# Exploring a nanobody against protein translation factor Sui1

The target is protein translation factor Sui1: MSAIQNFNTVDPFADTGDDDAQPLNNIHIRIQQRNGRKTLTTVQGLPREFDQKRILRALKKDFACNGTIVKDDDLGEVIQLQGDQRIKVMEFLTQQLGLQKKNIKIHGF

The starting nanobody, numbered sequentially rather than by an antibody scheme: QLQLVESGGGLVQAGGSMRLSCAASRNLGIIIYGWHRQAPGKQRELVAKIEGDITDYADSVKGRFTISRDNTKNTVYLQMNSLKVEDTAVYYCAAHAKFVKRAYWGQGTQVTVSS

Modelled complex:
């Protein structure tokens, strides 16, 4: 009789919580011009506690755009979205992740 | 970011009742709350969880414990009835937000059930 109790081997609360400490850093939302005509929005510096793959999936769905996560040796994981999604990203970060505007920098004007 | 603070623990006689509270500093994005406990020398175990309106319990506490939440107060509760000496443990509140890798944990509150 497996899985009847819903207290399975994968506990949604199973972690240490010890490695989520992070220095205060700003989150950077940038725009990049690719190929002269296509625009990319990048999101850099999300706190380590956030699940970037799950966030990317939600952003792609909510903004109806393509996107990916790239790794940078210096910047870590960076979310890339097709198009100029800067305002929509700011709204998502503040409204759904609860991040404060004072910690978010929008670039590329 | 999110802080959880448990309260309501203490000493209670077997057969008695006690209600634990867990105050969250914010409620935005939390999809599931849980109560865990850790008895001396034992591993921490999940005893109750609530996601939306759906509750679930460990077999050892079914029918005796009830988890509930009050979103207007950002608080989750564990009502514990028919307490047994075996329920003696440190009880921890946990919460998991939609886009966060790891759960947030409280500091714990001691529950001691005397015979």

All structures and binding outcomes here come from computation, and none has been measured.

## L28I, G29P and I32L

With L28I, G29P and I32L in CDR1, predicted binding is improved, and this variant becomes the parent. Pro29 rests against target Gln96, where glycine had no lasting contact, and may also stiffen the loop. Leu32 keeps the contact with target Phe13 and adds neighboring Pro12, while Ile28 only grazes the target's Gly98 region. Binder Phe99 also picks up target Gln96. Better nonpolar packing is a plausible cause, though no single change can take the credit.

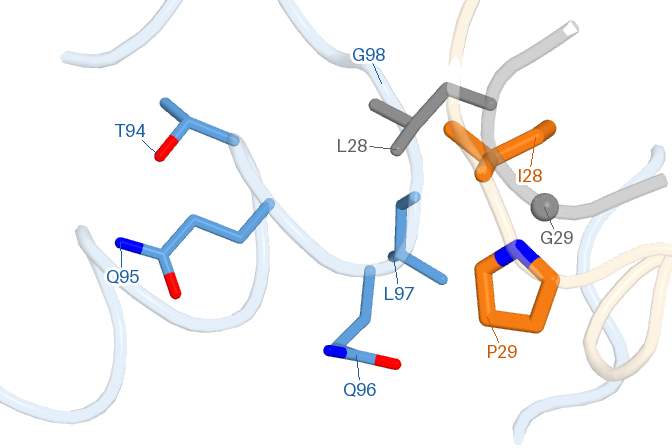
L28I and G29P beside target Gln96, Leu97 and Gly98, with old side chains gray, new ones orange and target residues blue. Dashes in these pictures mark polar contacts in a single prediction; the text goes by what most predictions agree on, which may be fewer bonds.

## I28T and R102Y

The variant carrying I28T and R102Y ranks lower than the parent. Thr28 finds a hydrogen bond to the backbone of target Leu97, but Tyr102 trades arginine's salt bridge with target Asp19 for simple contact with Asp15. The nanobody shifts, and its Arg26 and Lys98 lose hydrogen bonds to the target. Those losses may outweigh the new bond.

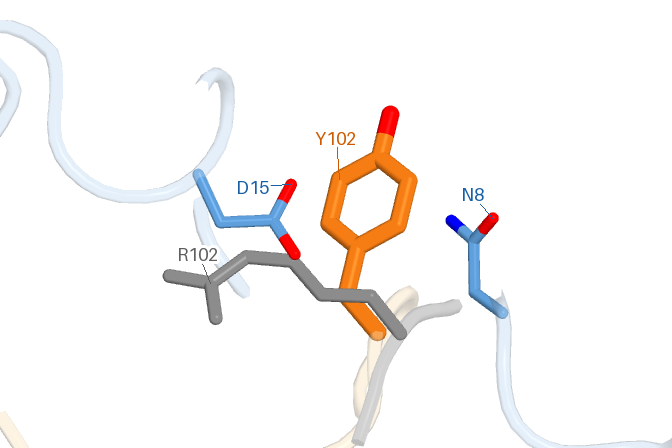
R102Y near target Asn8 and Asp15, with the old binder overlaid on the new pose.

## K49F and F99D

Together, K49F and F99D are computed to be strongly unfavorable. In the parent, Lys49 lies against target Phe7, and Phe99 nestles among helical target residues including Ile55, Ala58, Phe92 and Leu97. The variant cannot be placed reliably, so its contacts are unknown. Putting a short, charged aspartate into that largely hydrophobic pocket is the likelier problem.

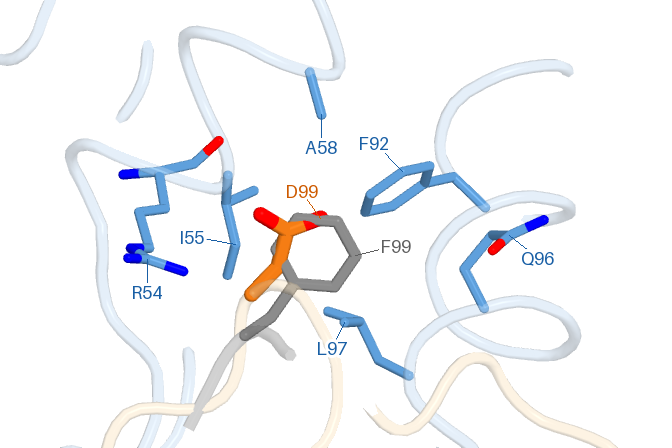
F99D with target Ile55, Ala58, Phe92 and Leu97.

## V100Y and R102G

V100Y and R102G are predicted to stabilize the complex, and both are carried forward. Like valine, Tyr100 touches target Glu49 and Phe50, but it also hydrogen bonds to the backbone of target Leu97. Gly102 gives up the salt bridge to target Asp19, and binder Tyr104 loses its bond to Glu49. In exchange, binder Ala103 pairs backbone to backbone with target Asp15, perhaps because glycine lets CDR3 settle closer.

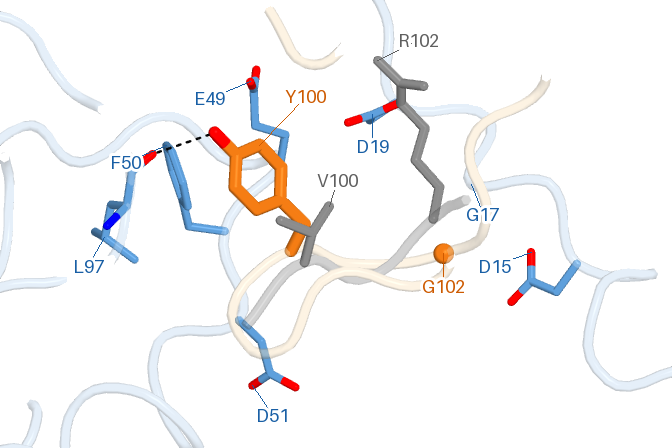
V100Y and R102G among target Asp15, Asp19, Glu49, Phe50 and Leu97.

## P29N, L32I and K98E

Predicted binding is reduced by P29N, L32I and K98E. Asn29 lets go of target Gln96, and Ile32 no longer holds target Pro12 and Phe13. Glutamate might seem a natural partner for target Arg54, yet Glu98 only brushes it, and the backbone hydrogen bond made by Lys98 disappears. The whole pose moves, suggesting that the lost contacts help position the nanobody.

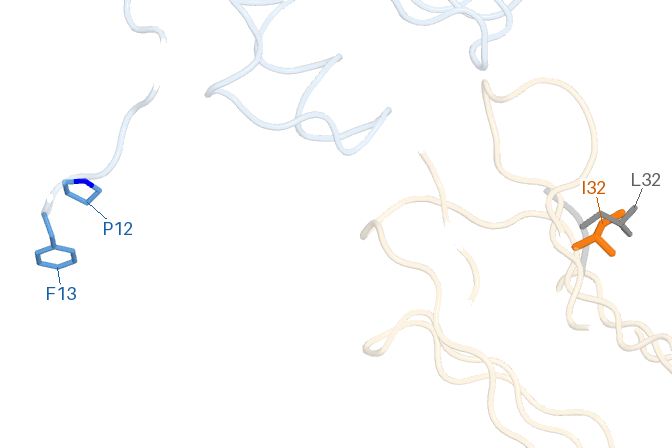
L32I next to target Pro12 and Phe13.

## I28V and H96K

Combining I28V with H96K gives a variant that ranks higher and becomes the new parent. Ile28 had come to lie against target Gln96 and Leu97, and the smaller valine keeps only Leu97. Binder Lys96 does what histidine did, bonding to the backbone of target Pro12 and touching Phe13. The contacts do not explain the gain.

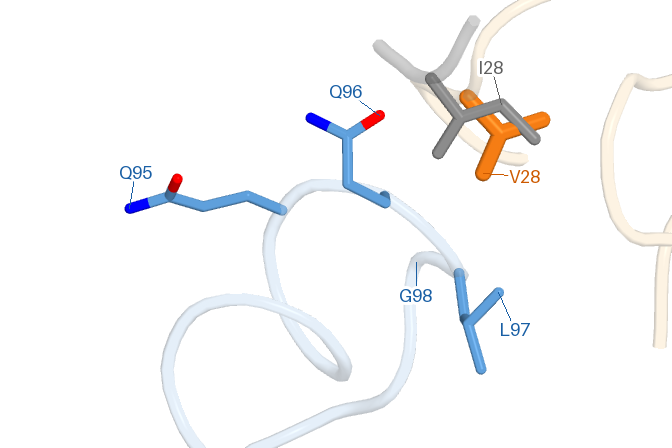
I28V alongside target Gln95 through Gly98.

## Y33V, F99W and Y104V

With Y33V, F99W and Y104V, the nanobody is predicted to bind far worse. Trp99 reaches the same pocket residues as phenylalanine, but the pose shifts and binder Pro29 and Leu32 lose their partners. The valines also drop the tyrosines' contacts, a faint one with target Phe13 at position 33 and a firmer one with Gly17 at 104. The larger ring may push the nanobody out of place, though either valine could contribute.

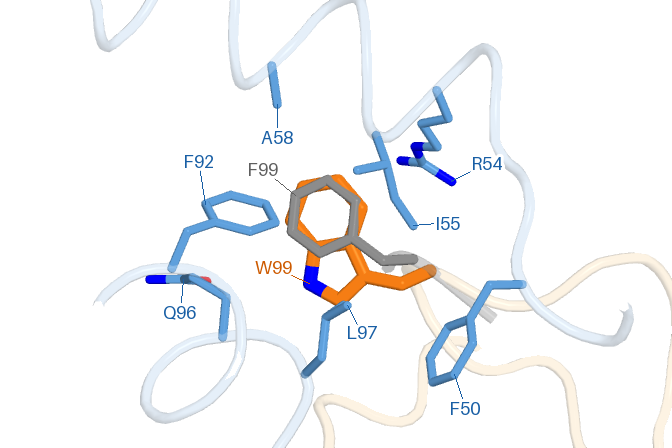
F99W amid target Arg54, Ile55, Phe92 and Leu97.

## I31D and Y100F

The pair I31D and Y100F is computed to be unfavorable. Asp31 gains a salt bridge with target Arg54. Phe100 stays against target Glu49 and Phe50 but lacks the hydroxyl needed to bond with the Leu97 backbone. Some packing around target Phe7, Pro12 and Phe13 goes too, and the new charge pair apparently cannot compensate.

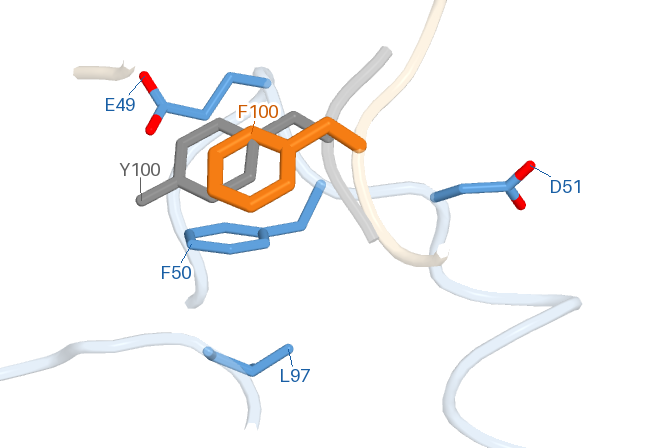
Y100F with target Glu49, Phe50 and Leu97.

## V28I and Y100V

Restoring two earlier residues through V28I and Y100V sharply reduces predicted binding. Ile28 sits more loosely against target Leu97 than valine did, and Val100 cannot make tyrosine's hydrogen bond. Binder Lys96 and Ala103 also lose their bonds to the target backbone, which hints that Tyr100 helps hold the rest of CDR3 in place.

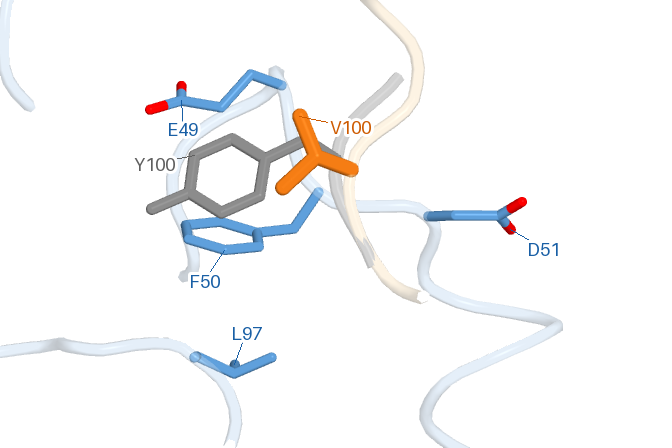
Y100V near target Glu49, Phe50 and Leu97.

## G34Y, F99E and Y104A

G34Y, F99E and Y104A yield a variant that ranks far lower. No dependable binding geometry emerges. Glutamate at 99 would bring charge into the hydrophobic pocket, tyrosine at 34 could crowd target Phe13, and alanine at 104 removes a ring from beside target Gly17. Any could hurt, although the result echoes the variant containing F99D.

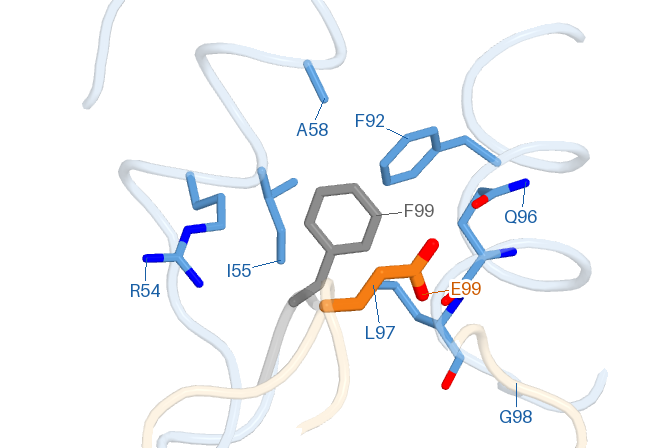
F99E overlaid on the parent's pose, with target Ile55, Phe92 and Leu97.

## D56Y and A95L

Predicted binding is essentially unchanged by D56Y and A95L, so the parent stays. Tyr56 loses aspartate's contact with target Phe7, while Leu95, like alanine, only skims target Phe13. Binder Leu46 also leaves Phe7, and binder His36 gains packing with target Asp11. Some loosening around Phe7 seems tolerable.

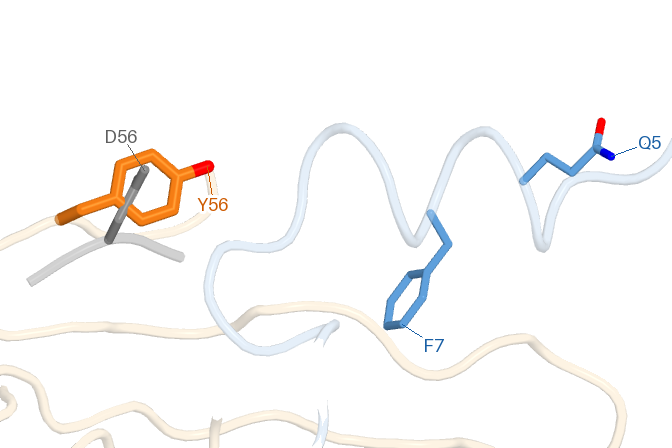
D56Y beside target Gln5 and Phe7.

## N27H, L32M and D56M

The changes N27H, L32M and D56M are predicted to destabilize the complex. Binder position 27 remains at the fringe near target Gln95, but Met32 loses target Pro12 and Phe13, and Met56 loses Phe7. The nanobody moves, breaking its His36 bond to target Asp11. Since position 56 tolerated a change in the previous variant, suspicion falls on flexible methionine replacing branched leucine.

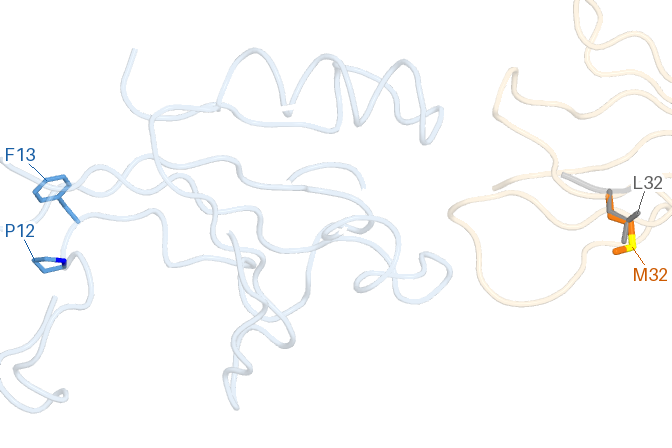
L32M with target Pro12 and Phe13.

## P29N and L32I

P29N and L32I, this time without K98E, greatly reduce predicted binding. Their contacts with target Gln96, Pro12 and Phe13 vanish again, and the altered pose pulls framework His36 and Leu46 off Phe13. Proline's rigidity and leucine's shape may work together to seat CDR1. The parent has changed since this pair last appeared, so the comparison does not isolate K98E.

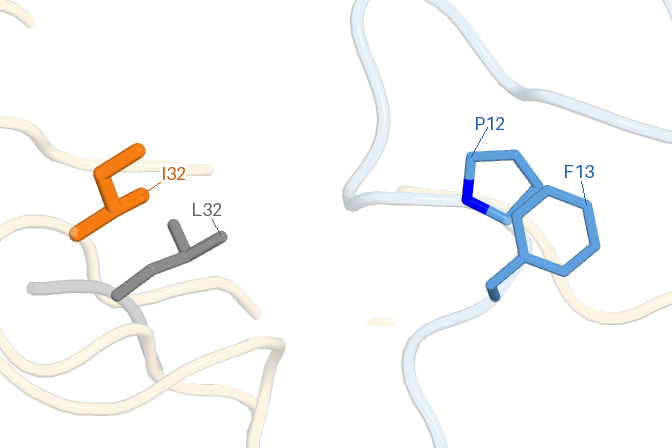
L32I shown with target Pro12 and Phe13.

## V28I, P29N and Y100V

A variant with V28I, P29N and Y100V is predicted to bind much worse. Here Asn29 does hydrogen bond to target Gln96, but Ile28 makes only glancing contact and Val100 lacks the bond to target Leu97. Binder Phe99 loses Gln96, and binder Ala103 separates from target Asp15. Asparagine's new bond does not rescue the two reversions.

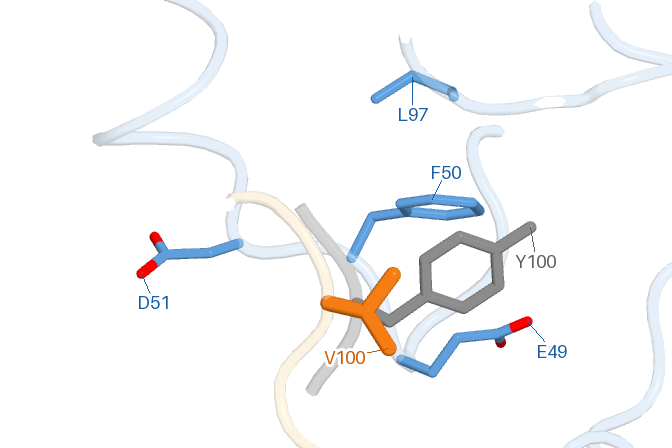
Y100V beside target Glu49, Phe50, Asp51 and Leu97.

## R26N and F99S

R26N with F99S is computed to be highly unfavorable. In the parent, Arg26 forms a salt bridge with target Glu49, which neutral asparagine cannot replace. Serine is too small and polar to fill the pocket that holds Phe99. Both losses are plausible causes, but the variant's placement is too uncertain to tell.

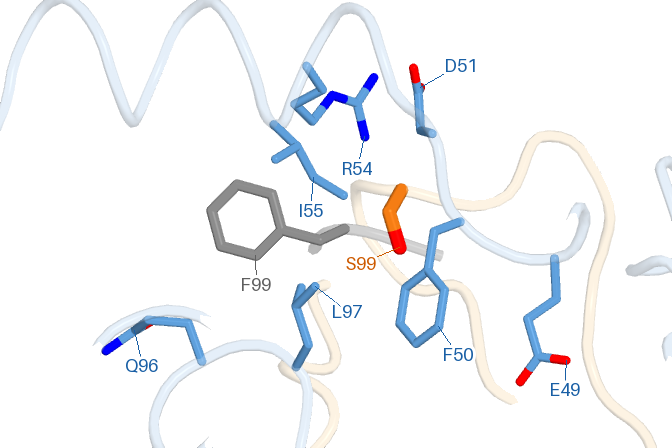
F99S superimposed on the parent's pose, near target Arg54, Ile55 and Leu97.

## A58W and Y100K

After A58W and Y100K, the design ranks much lower. Despite its size, binder Trp58 engages target Phe7 less than alanine did. Lys100 touches target Glu49 without forming a salt bridge, and loses both Phe50 and the bond to Leu97. Binder Ala103's backbone bonds go as well. A nearby acid apparently does not make lysine a substitute for tyrosine.

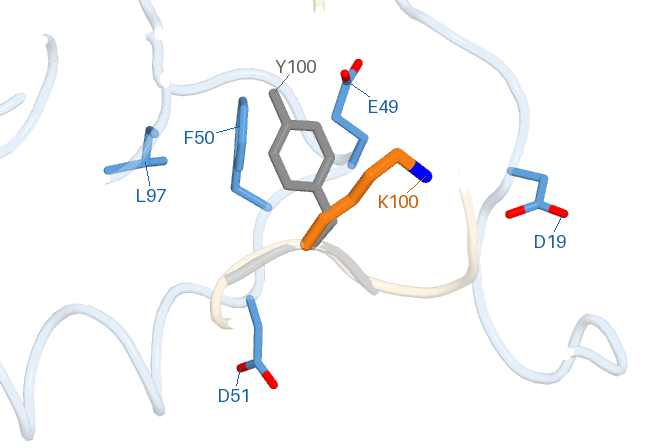
Y100K among target Asp19, Glu49, Phe50 and Leu97.

## R26D and K49Y

R26D and K49Y are predicted to destabilize the complex severely. Asp26 loses the salt bridge with target Glu49, and its reversed charge may repel that residue. Binder Tyr49 contacts target Pro12 instead of Phe7, while binder Lys101 and Ala103 lose bonds to the backbone of target Arg48 and Asp15. Either change could drive the disruption.

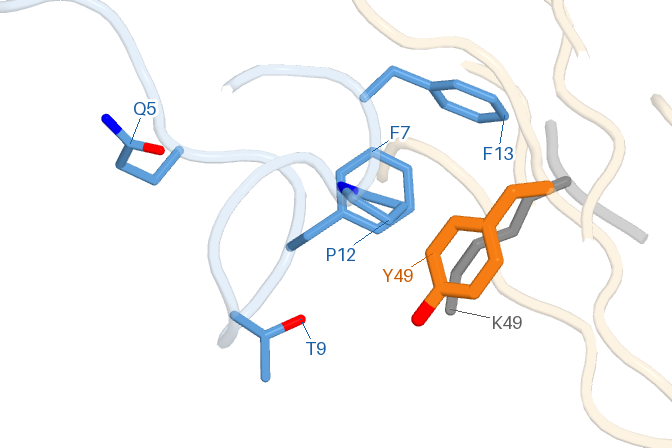
K49Y near target Phe7, Pro12 and Phe13.

## Y57L and Y100I

Predicted binding is greatly reduced with Y57L and Y100I. Leu57 gives up only a faint contact with target Phe7. Ile100 retains target Glu49 and Phe50 but not the Leu97 hydrogen bond, and as the pose shifts, binder Leu32 loses its packing and His36 its bond to target Asp11. Hydrophobic bulk alone again seems insufficient at position 100.

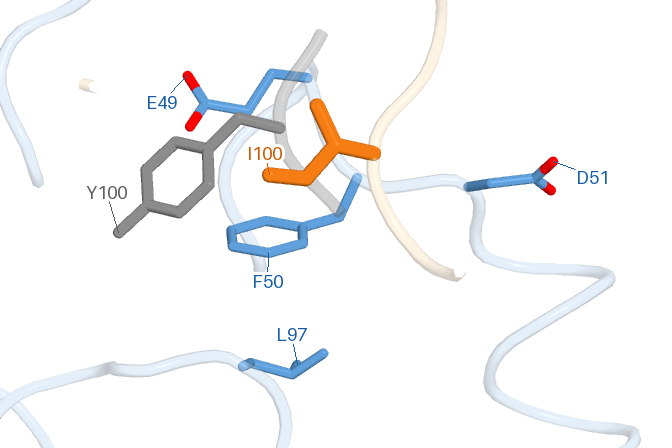
Y100I with target Glu49, Phe50 and Leu97.

## The resulting design

The best design is the variant that introduced I28V and H96K. It ranks far higher than the starting nanobody, from which it differs by L28V, G29P, I32L, H96K, V100Y and R102G.

Its sequence is: QLQLVESGGGLVQAGGSMRLSCAASRNVPIILYGWHRQAPGKQRELVAKIEGDITDYADSVKGRFTISRDNTKNTVYLQMNSLKVEDTAVYYCAAKAKFYKGAYWGQGTQVTVSS

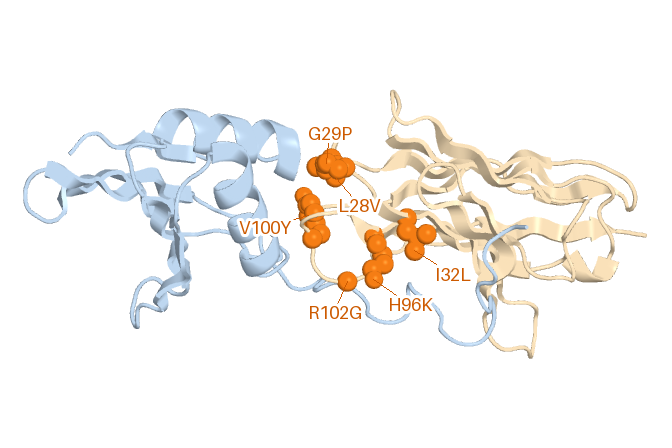
The final complex, with the target pale blue, the binder pale orange and side chains that differ from the start as orange spheres.

## What Sui1 wants from a binder

The predictions favor a CDR3 built around two aromatic residues. Phe99 fills the pocket lined by target Ile55, Ala58, Phe92 and Leu97. Tyr100 offers a ring to target Glu49 and Phe50 and a hydroxyl to the Leu97 backbone. Binder Phe99, Lys101 and Ala103 add backbone pairing, possibly helped by glycine at 102.

The other anchor is target Phe13, surrounded by binder Leu32, His36, Leu46, Ala94, Lys96, Ala103 and Trp105, which supply nonpolar surface. In CDR1, the favored combination is a positive Arg26 facing target Glu49, a compact Val28, a rigid Pro29 and leucine at 32.

The predictions argue against acidic, small polar or larger residues at 99, replacing Tyr100 even with phenylalanine, removing the positive charge at 26, and isoleucine or methionine at 32. Because changes always came in groups, these preferences are inferences. Across the variants, a new hydrogen bond or salt bridge tends not to improve predicted binding when the existing anchors loosen.